Scientist: The target is a bacterial GIY-YIG domain-containing protein, possibly just one domain of it, and the binder is a nanobody.

Target sequence: MGSNPTGVTMQGGTLYILQSQETKKFYVGSTVDLERRLADHKRGNTRTTRIHIPWFLVYTEMFASLKEARTRERQIKKWKSHLRVAEMIDCSAGRAAPTL

Starting nanobody: QVQLQESGGGLVQAGGSLRLSCAASERAFGIPIYGWFRQGPGKEREFAAAINTYRGSTYYADSVKGRFTISRDNDKNTVYLQMNSLKPDDTAVYYCAAGYPNPSLRIGDPSSYQYWGQGTQVTVSS

The predicted pose of the binder on its target:
């Protein structure tokens, strides 16, 4: 019980998506350390997300390597479609679980 | 590293109320999924309540619906569990948890949550 696996390691990678509350635009990124990367966004260390604040984390996918996460990031960016991104996020929304 | 700190536990008579707080460290910025789990003596950890702050949705185990309310104060990065009409069966260590949204997320499943607090004891006397 109490197993708390971290999905983020120095060797793994995380694809993540932020959404602006103001504009509803998406920011797609990838990182080896999601905690540090989100803190950088909050501090204004990333030019693209320094404007249209606040931004909220709305999606993640975890991979065995950063290379895989970056490949996924590029795939999603090539869609150039807000609608496709929104649909993916909606399909992955947490499900209400009744008692186990 | 993200850190979660629970507070507000204690001893209360049956029928009473408590409010638990879960303070999330600054590194928890942007995490939208928070849950409360509880573990009674000799039992497995079970789901009590969760909130998805991005969607504004709340979730409750059947055993606490109508008595417990989960909420969040975005300014203080704090999640609350208001517990009313407490029963002896609610006696447990209550754990706050935080999770990233992902395709495999199951809101009531502890494995969906990446960060956990140390727990706070709630004891309801008859």

Where is the site?

Colleague: Along the target's strand from W55 to T60, with neighboring helices and the C-terminal tail. Numbering is sequential along each chain, not an antibody scheme. All structures and binding effects here are computed, not measured.

Scientist: The starting design is our first reference. In its CDR3, L105 only grazes target R95. How is binding affected by L105W?

Colleague: Negatively, the prediction says. The complex has no reliable pose, and so slight an original contact doesn't explain the loss.

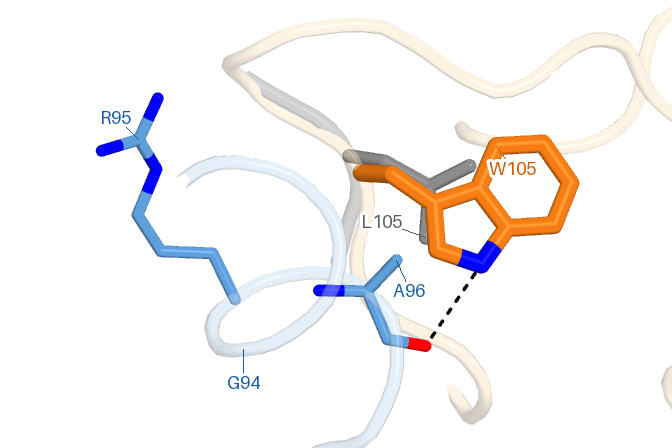
L105W near target G94, R95 and A96, with the old side chain gray, the new one orange and target residues blue. In every panel, a dashed line is a polar contact in that particular model; the discussion ignores those that don't recur across predictions.

Scientist: The next trial is A28S/P101G/L105S/G108P. P101 lies against target L57, V58 and Y59 and hydrogen-bonds to T60, while the others make little or no contact. How does affinity change?

Colleague: It probably falls sharply, and the pose is uncertain. Glycine could loosen a loop that proline holds against the strand, but the substitutions can't be separated.

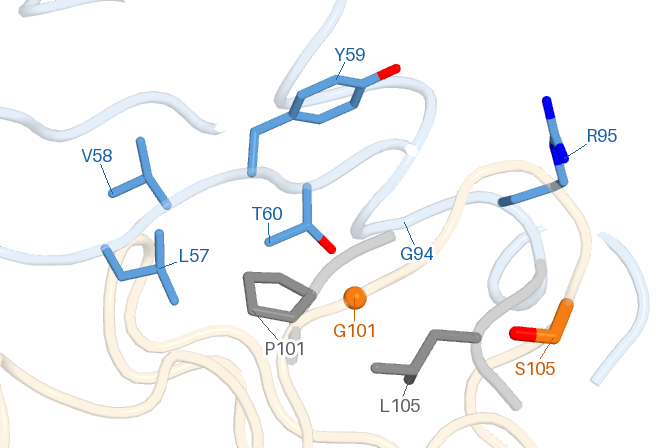
P101G and L105S, with target L57 to T60, G94 and R95.

Scientist: Y54 in CDR2 hydrogen-bonds to target Q19 and rests on V58. Is Y54F/L105Y a worse binder than the reference?

Colleague: Yes, it's predicted to bind worse, with no dependable placement. Phenylalanine lacks the hydroxyl for that bond, though replacing L105 may also contribute.

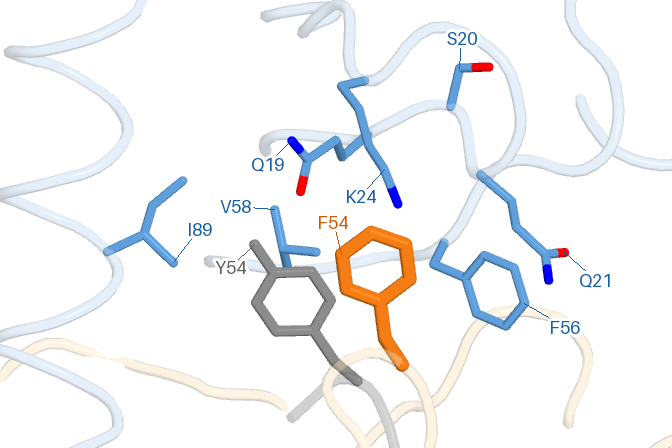
Y54F, with target Q19, F56 and V58.

Scientist: In CDR1, G30 pairs backbones with target L57, which P32 also touches. CDR3's I107 contacts target A96 and A97. Does G30D/P32E/Y54V/I107L improve, impair or maintain binding?

Colleague: It likely impairs it severely, and no clear pose emerges. Acidic side chains may suit this hydrophobic strand poorly, and valine can't make Y54's hydrogen bond, but neither cause is isolated.

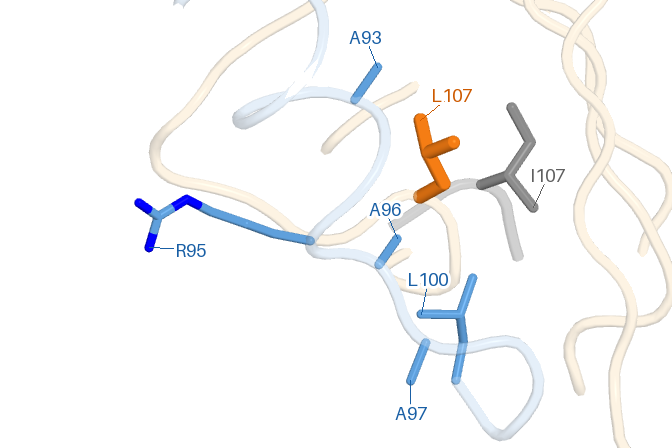
I107L, with target A96, A97 and L100.

Scientist: Would you expect L105I alone, at that marginal contact with target R95, to help engagement?

Colleague: No, it should hinder it greatly. The pose is unresolved. Since tryptophan also fares poorly here, leucine may support the loop's shape, though the contacts can't show that.

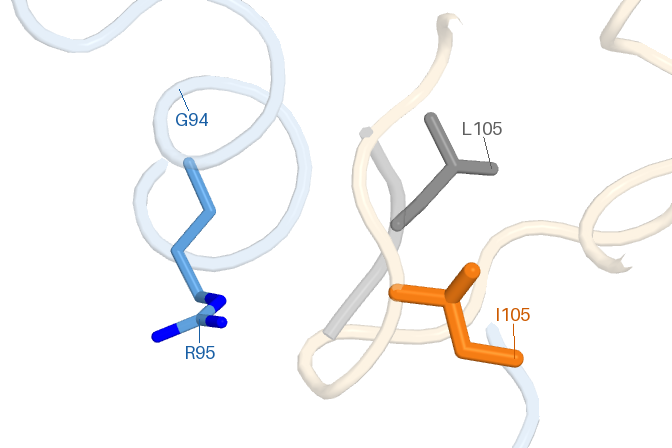
L105I beside target G94 and R95.

Scientist: CDR3's Y100 sits against target L34 and L57. What does Y100G do to binding?

Colleague: The predicted effect is strongly negative, with no trustworthy pose. Glycine presumably leaves those leucines uncovered and makes the loop floppier.

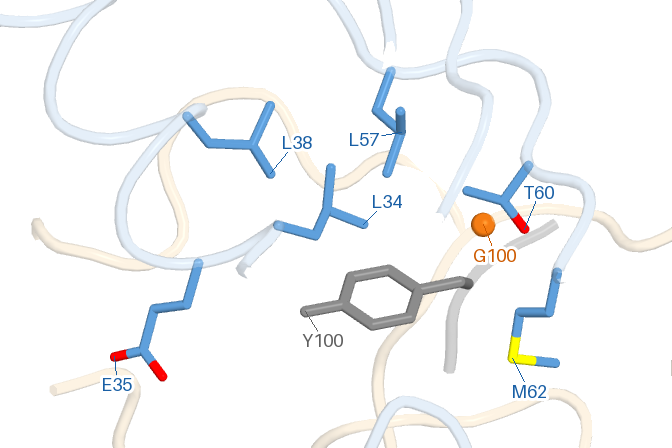
Y100G, with target L34, L57 and T60.

Scientist: The binder's Y59, in CDR2, just brushes target A96. How does Y59S/Y100G/L105W/I107E change affinity?

Colleague: It probably lowers it a great deal, again without a settled pose. Y100G and L105W are each unfavorable alone, so this says little about the other two.

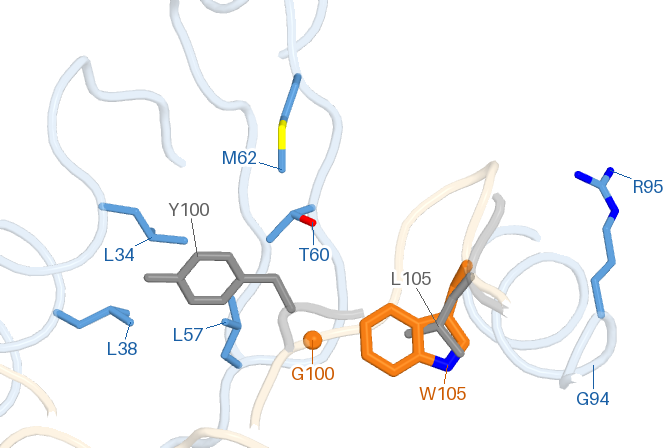
Y100G and L105W, with target L34, L57 and R95.

Scientist: G30 offers target L57 only its backbone, and I107 meets target A96 and A97. Is G30F/I107L worse than the reference?

Colleague: No, it's predicted to bind better, and becomes the reference. F30 nestles against target L38, H41, K42 and W55, while L107 hardly reaches A96. The ring's added burial is the likelier cause, though it isn't tested alone.

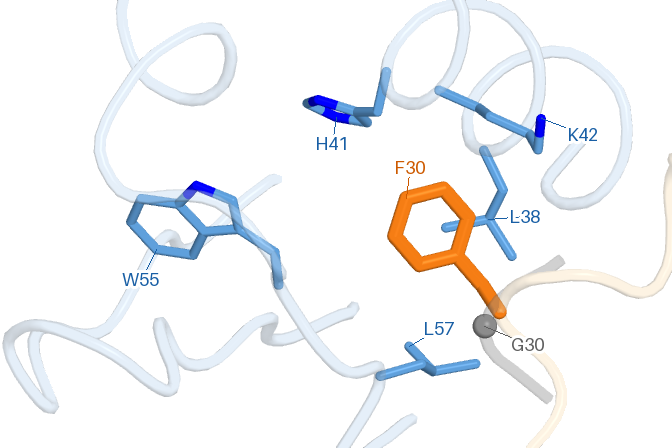
G30F, with target L38, H41, K42, W55 and L57.

Scientist: P32 leans on target L57. What's your estimate for P32T?

Colleague: It likely maintains binding, so the reference stays. T32 hydrogen-bonds to the backbone of target L57, and binder Y54 gains packing on Q19. These may just offset the lost proline contact.

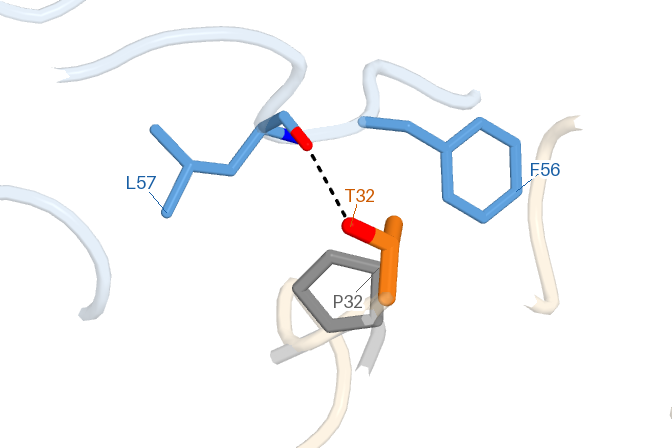
P32T beside target F56 and L57.

Scientist: Now I31L/P32T/R55K/L107R. I31 has no steady contact, P32 touches target L57, R55 forms a salt bridge with D90 and contacts A93, and L107 skims A96. Should this help engagement?

Colleague: Yes, it should, and it's the new reference. The pose shifts. R107 lies along target P98 and L100, hydrogen-bonding to the backbones of P98 and T99. T32 meets target F56 and bonds to L57's backbone, K55 keeps the salt bridge, and L31 has no steady partner. Binder F30 leaves target H41 and K42. Gripping the tail may help, but the credit is shared.

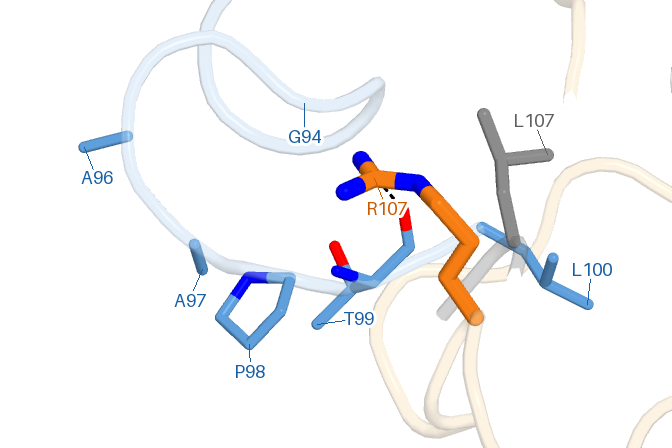
L107R, with target P98, T99 and L100.

Scientist: T32 now touches target F56 and bonds to L57, and Y100 still covers L34 and L57. How is binding affected by T32S/Y100F?

Colleague: Very negatively, in the prediction. The pose moves, and S32 keeps the hydrogen bond but loses target F56. F100 retains both leucines and adds T60. Threonine's methyl or tyrosine's hydroxyl may matter, or both.

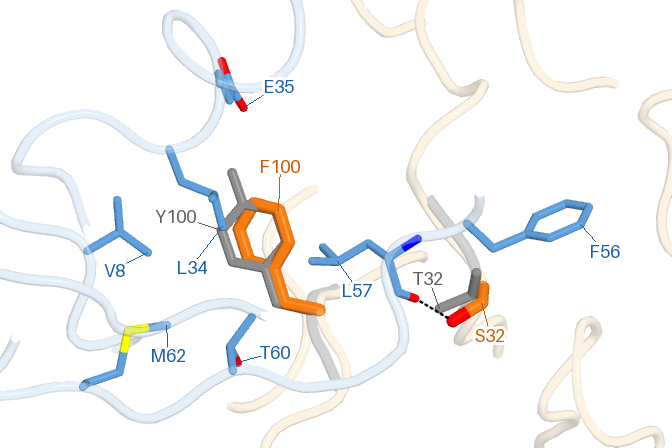
Y100F and T32S, with target L34, F56, L57 and T60.

Scientist: In the reference, L105 contacts and pairs backbones with target L100, and R107 holds the tail. How does T32S/Y100F/L105Y/R107K change affinity?

Colleague: It probably drops steeply. In a shifted pose, S32 and F100 behave as before, Y105 only grazes target A93 and R95, and K107 bonds to R95's backbone. Both give up the tail's end, but T32S/Y100F could explain the drop by itself.

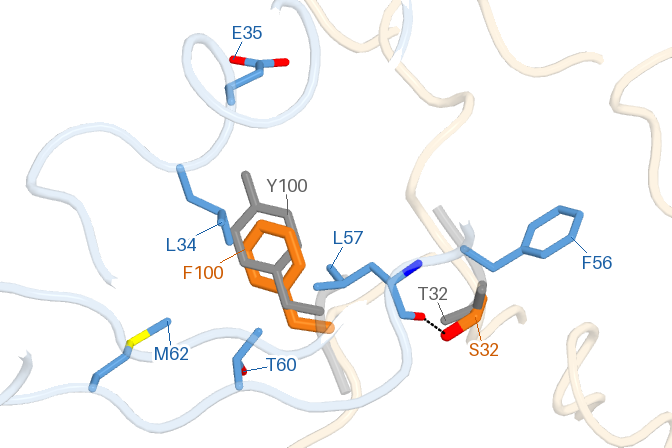
Y100F and T32S, with target L34, F56, L57 and T60.

Scientist: F30 currently rests on target L38 and L57. Does F30I make a worse binder?

Colleague: No, it's modelled to bind better, and becomes the reference. I30 lies against target P54 and F56 and forms backbone hydrogen bonds with W55 and L57. Beta-branched side chains favor extended backbones, so isoleucine plausibly helps CDR1 pair with the strand.

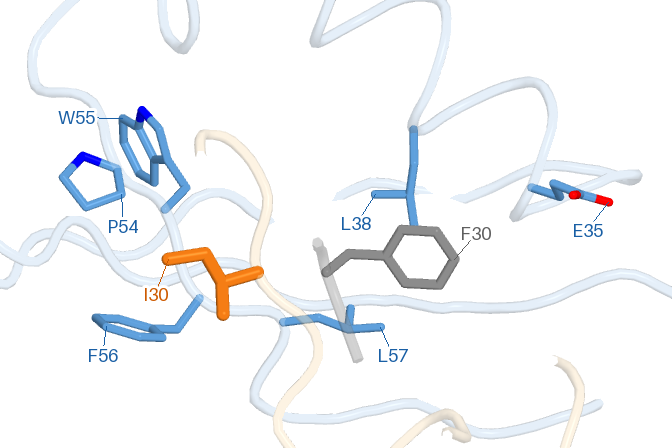
F30I, with target P54, W55, F56 and L57.

Scientist: A28 now touches target I53 and pairs with W55. T32 and P101 hold the strand, and K55 bridges to target D90. What's your estimate for A28S/T32G/K55R/P101G?

Colleague: It likely impairs binding heavily, leaving no credible pose. The glycines remove packing at separate points along the strand and add flexibility, which is a plausible but unisolated cause.

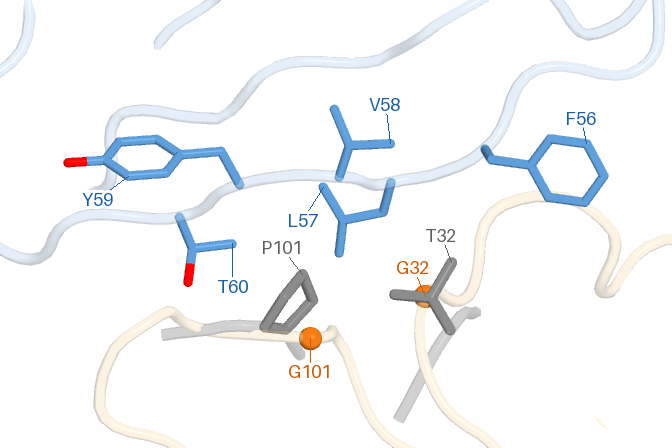
P101G and T32G, with target F56 to T60.

Scientist: CDR3's P103 contacts target Y59 and S92. Would you expect P103W to help engagement?

Colleague: No, it should hinder it considerably. The binder shifts, and W103 keeps target S92 but loses Y59. A compact, rigid ring seems to fit here better than a bulky one.

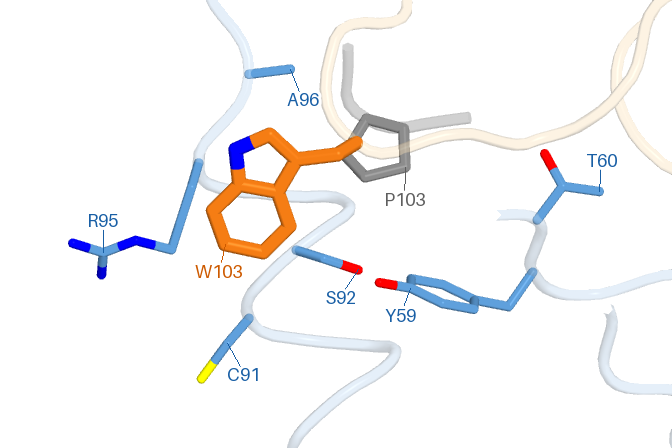
P103W, with target Y59 and S92.

Scientist: CDR1's E26 forms a salt bridge with target K42. T32 contacts target F56 and L57, Y54 meets Q19 and V58, and Y100 covers L34 and L57. How is binding affected by E26Y/T32M/Y54I/Y100I?

Colleague: The computed effect is strongly negative. The pose changes, and Y26 scarcely reaches target K42. M32 moves to target V58, I54 to F56 and I100 to T60. New contacts around target A93 to R95 apparently can't replace the lost polar bonds and leucine packing.

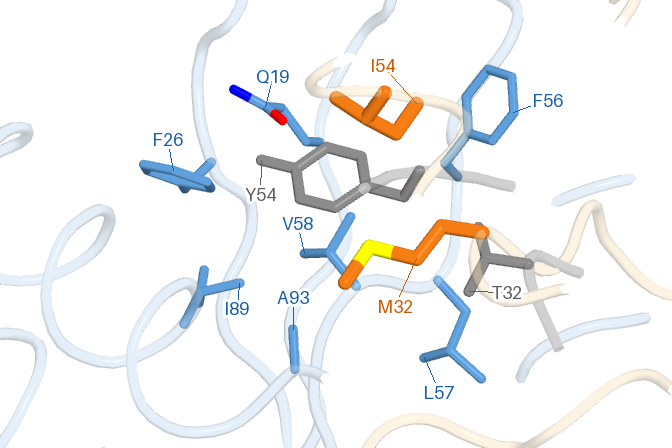
Y54I and T32M, with target Q19, F56, L57 and V58.

Scientist: Which design is best overall?

Colleague: The one from the F30I trial, carrying G30I/I31L/P32T/R55K/I107R relative to the start. Its predicted binding is far better, and its interface is modelled with confidence.

Final sequence: QVQLQESGGGLVQAGGSLRLSCAASERAFILTIYGWFRQGPGKEREFAAAINTYKGSTYYADSVKGRFTISRDNDKNTVYLQMNSLKPDDTAVYYCAAGYPNPSLRRGDPSSYQYWGQGTQVTVSS

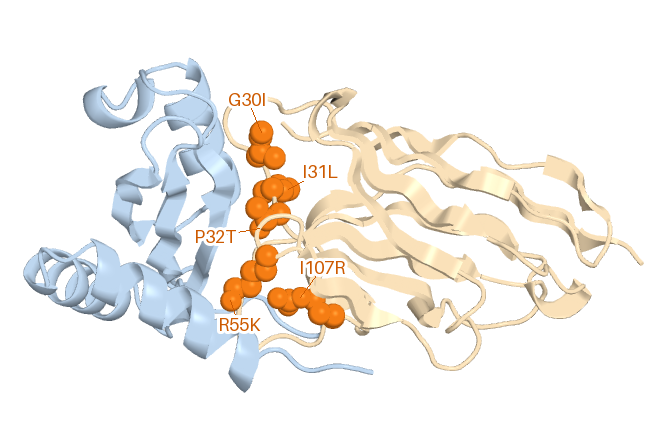
The final complex, with the target pale blue, the binder pale orange and side chains that differ from the start as orange spheres.

Scientist: So what does this target want from a binder?

Colleague: The predictions favor backbone pairing along its strand, with binder A28 and I30 meeting target W55 and L57, and binder P101 meeting T60. They favor isoleucine at binder position 30, tyrosine at 100 over the target's leucines, and compact proline at 103. Threonine at 32 fits, though alone it's no better than proline.

Around that core, binder F29 lies among target L18, H41, K42, T49 and W55. Binder E26 pairs with target K42, Y54 hydrogen-bonds to Q19, and K55 supplies a positive charge for D90, though none of these is tested alone. R107's role is uncertain, because in the final model it's binder R106 that contacts target P98.

The predictions argue against glycine at 100 and probably 101, bulk at 103, and combining T32S with Y100F. They also discourage replacing L105, however little it appears to touch.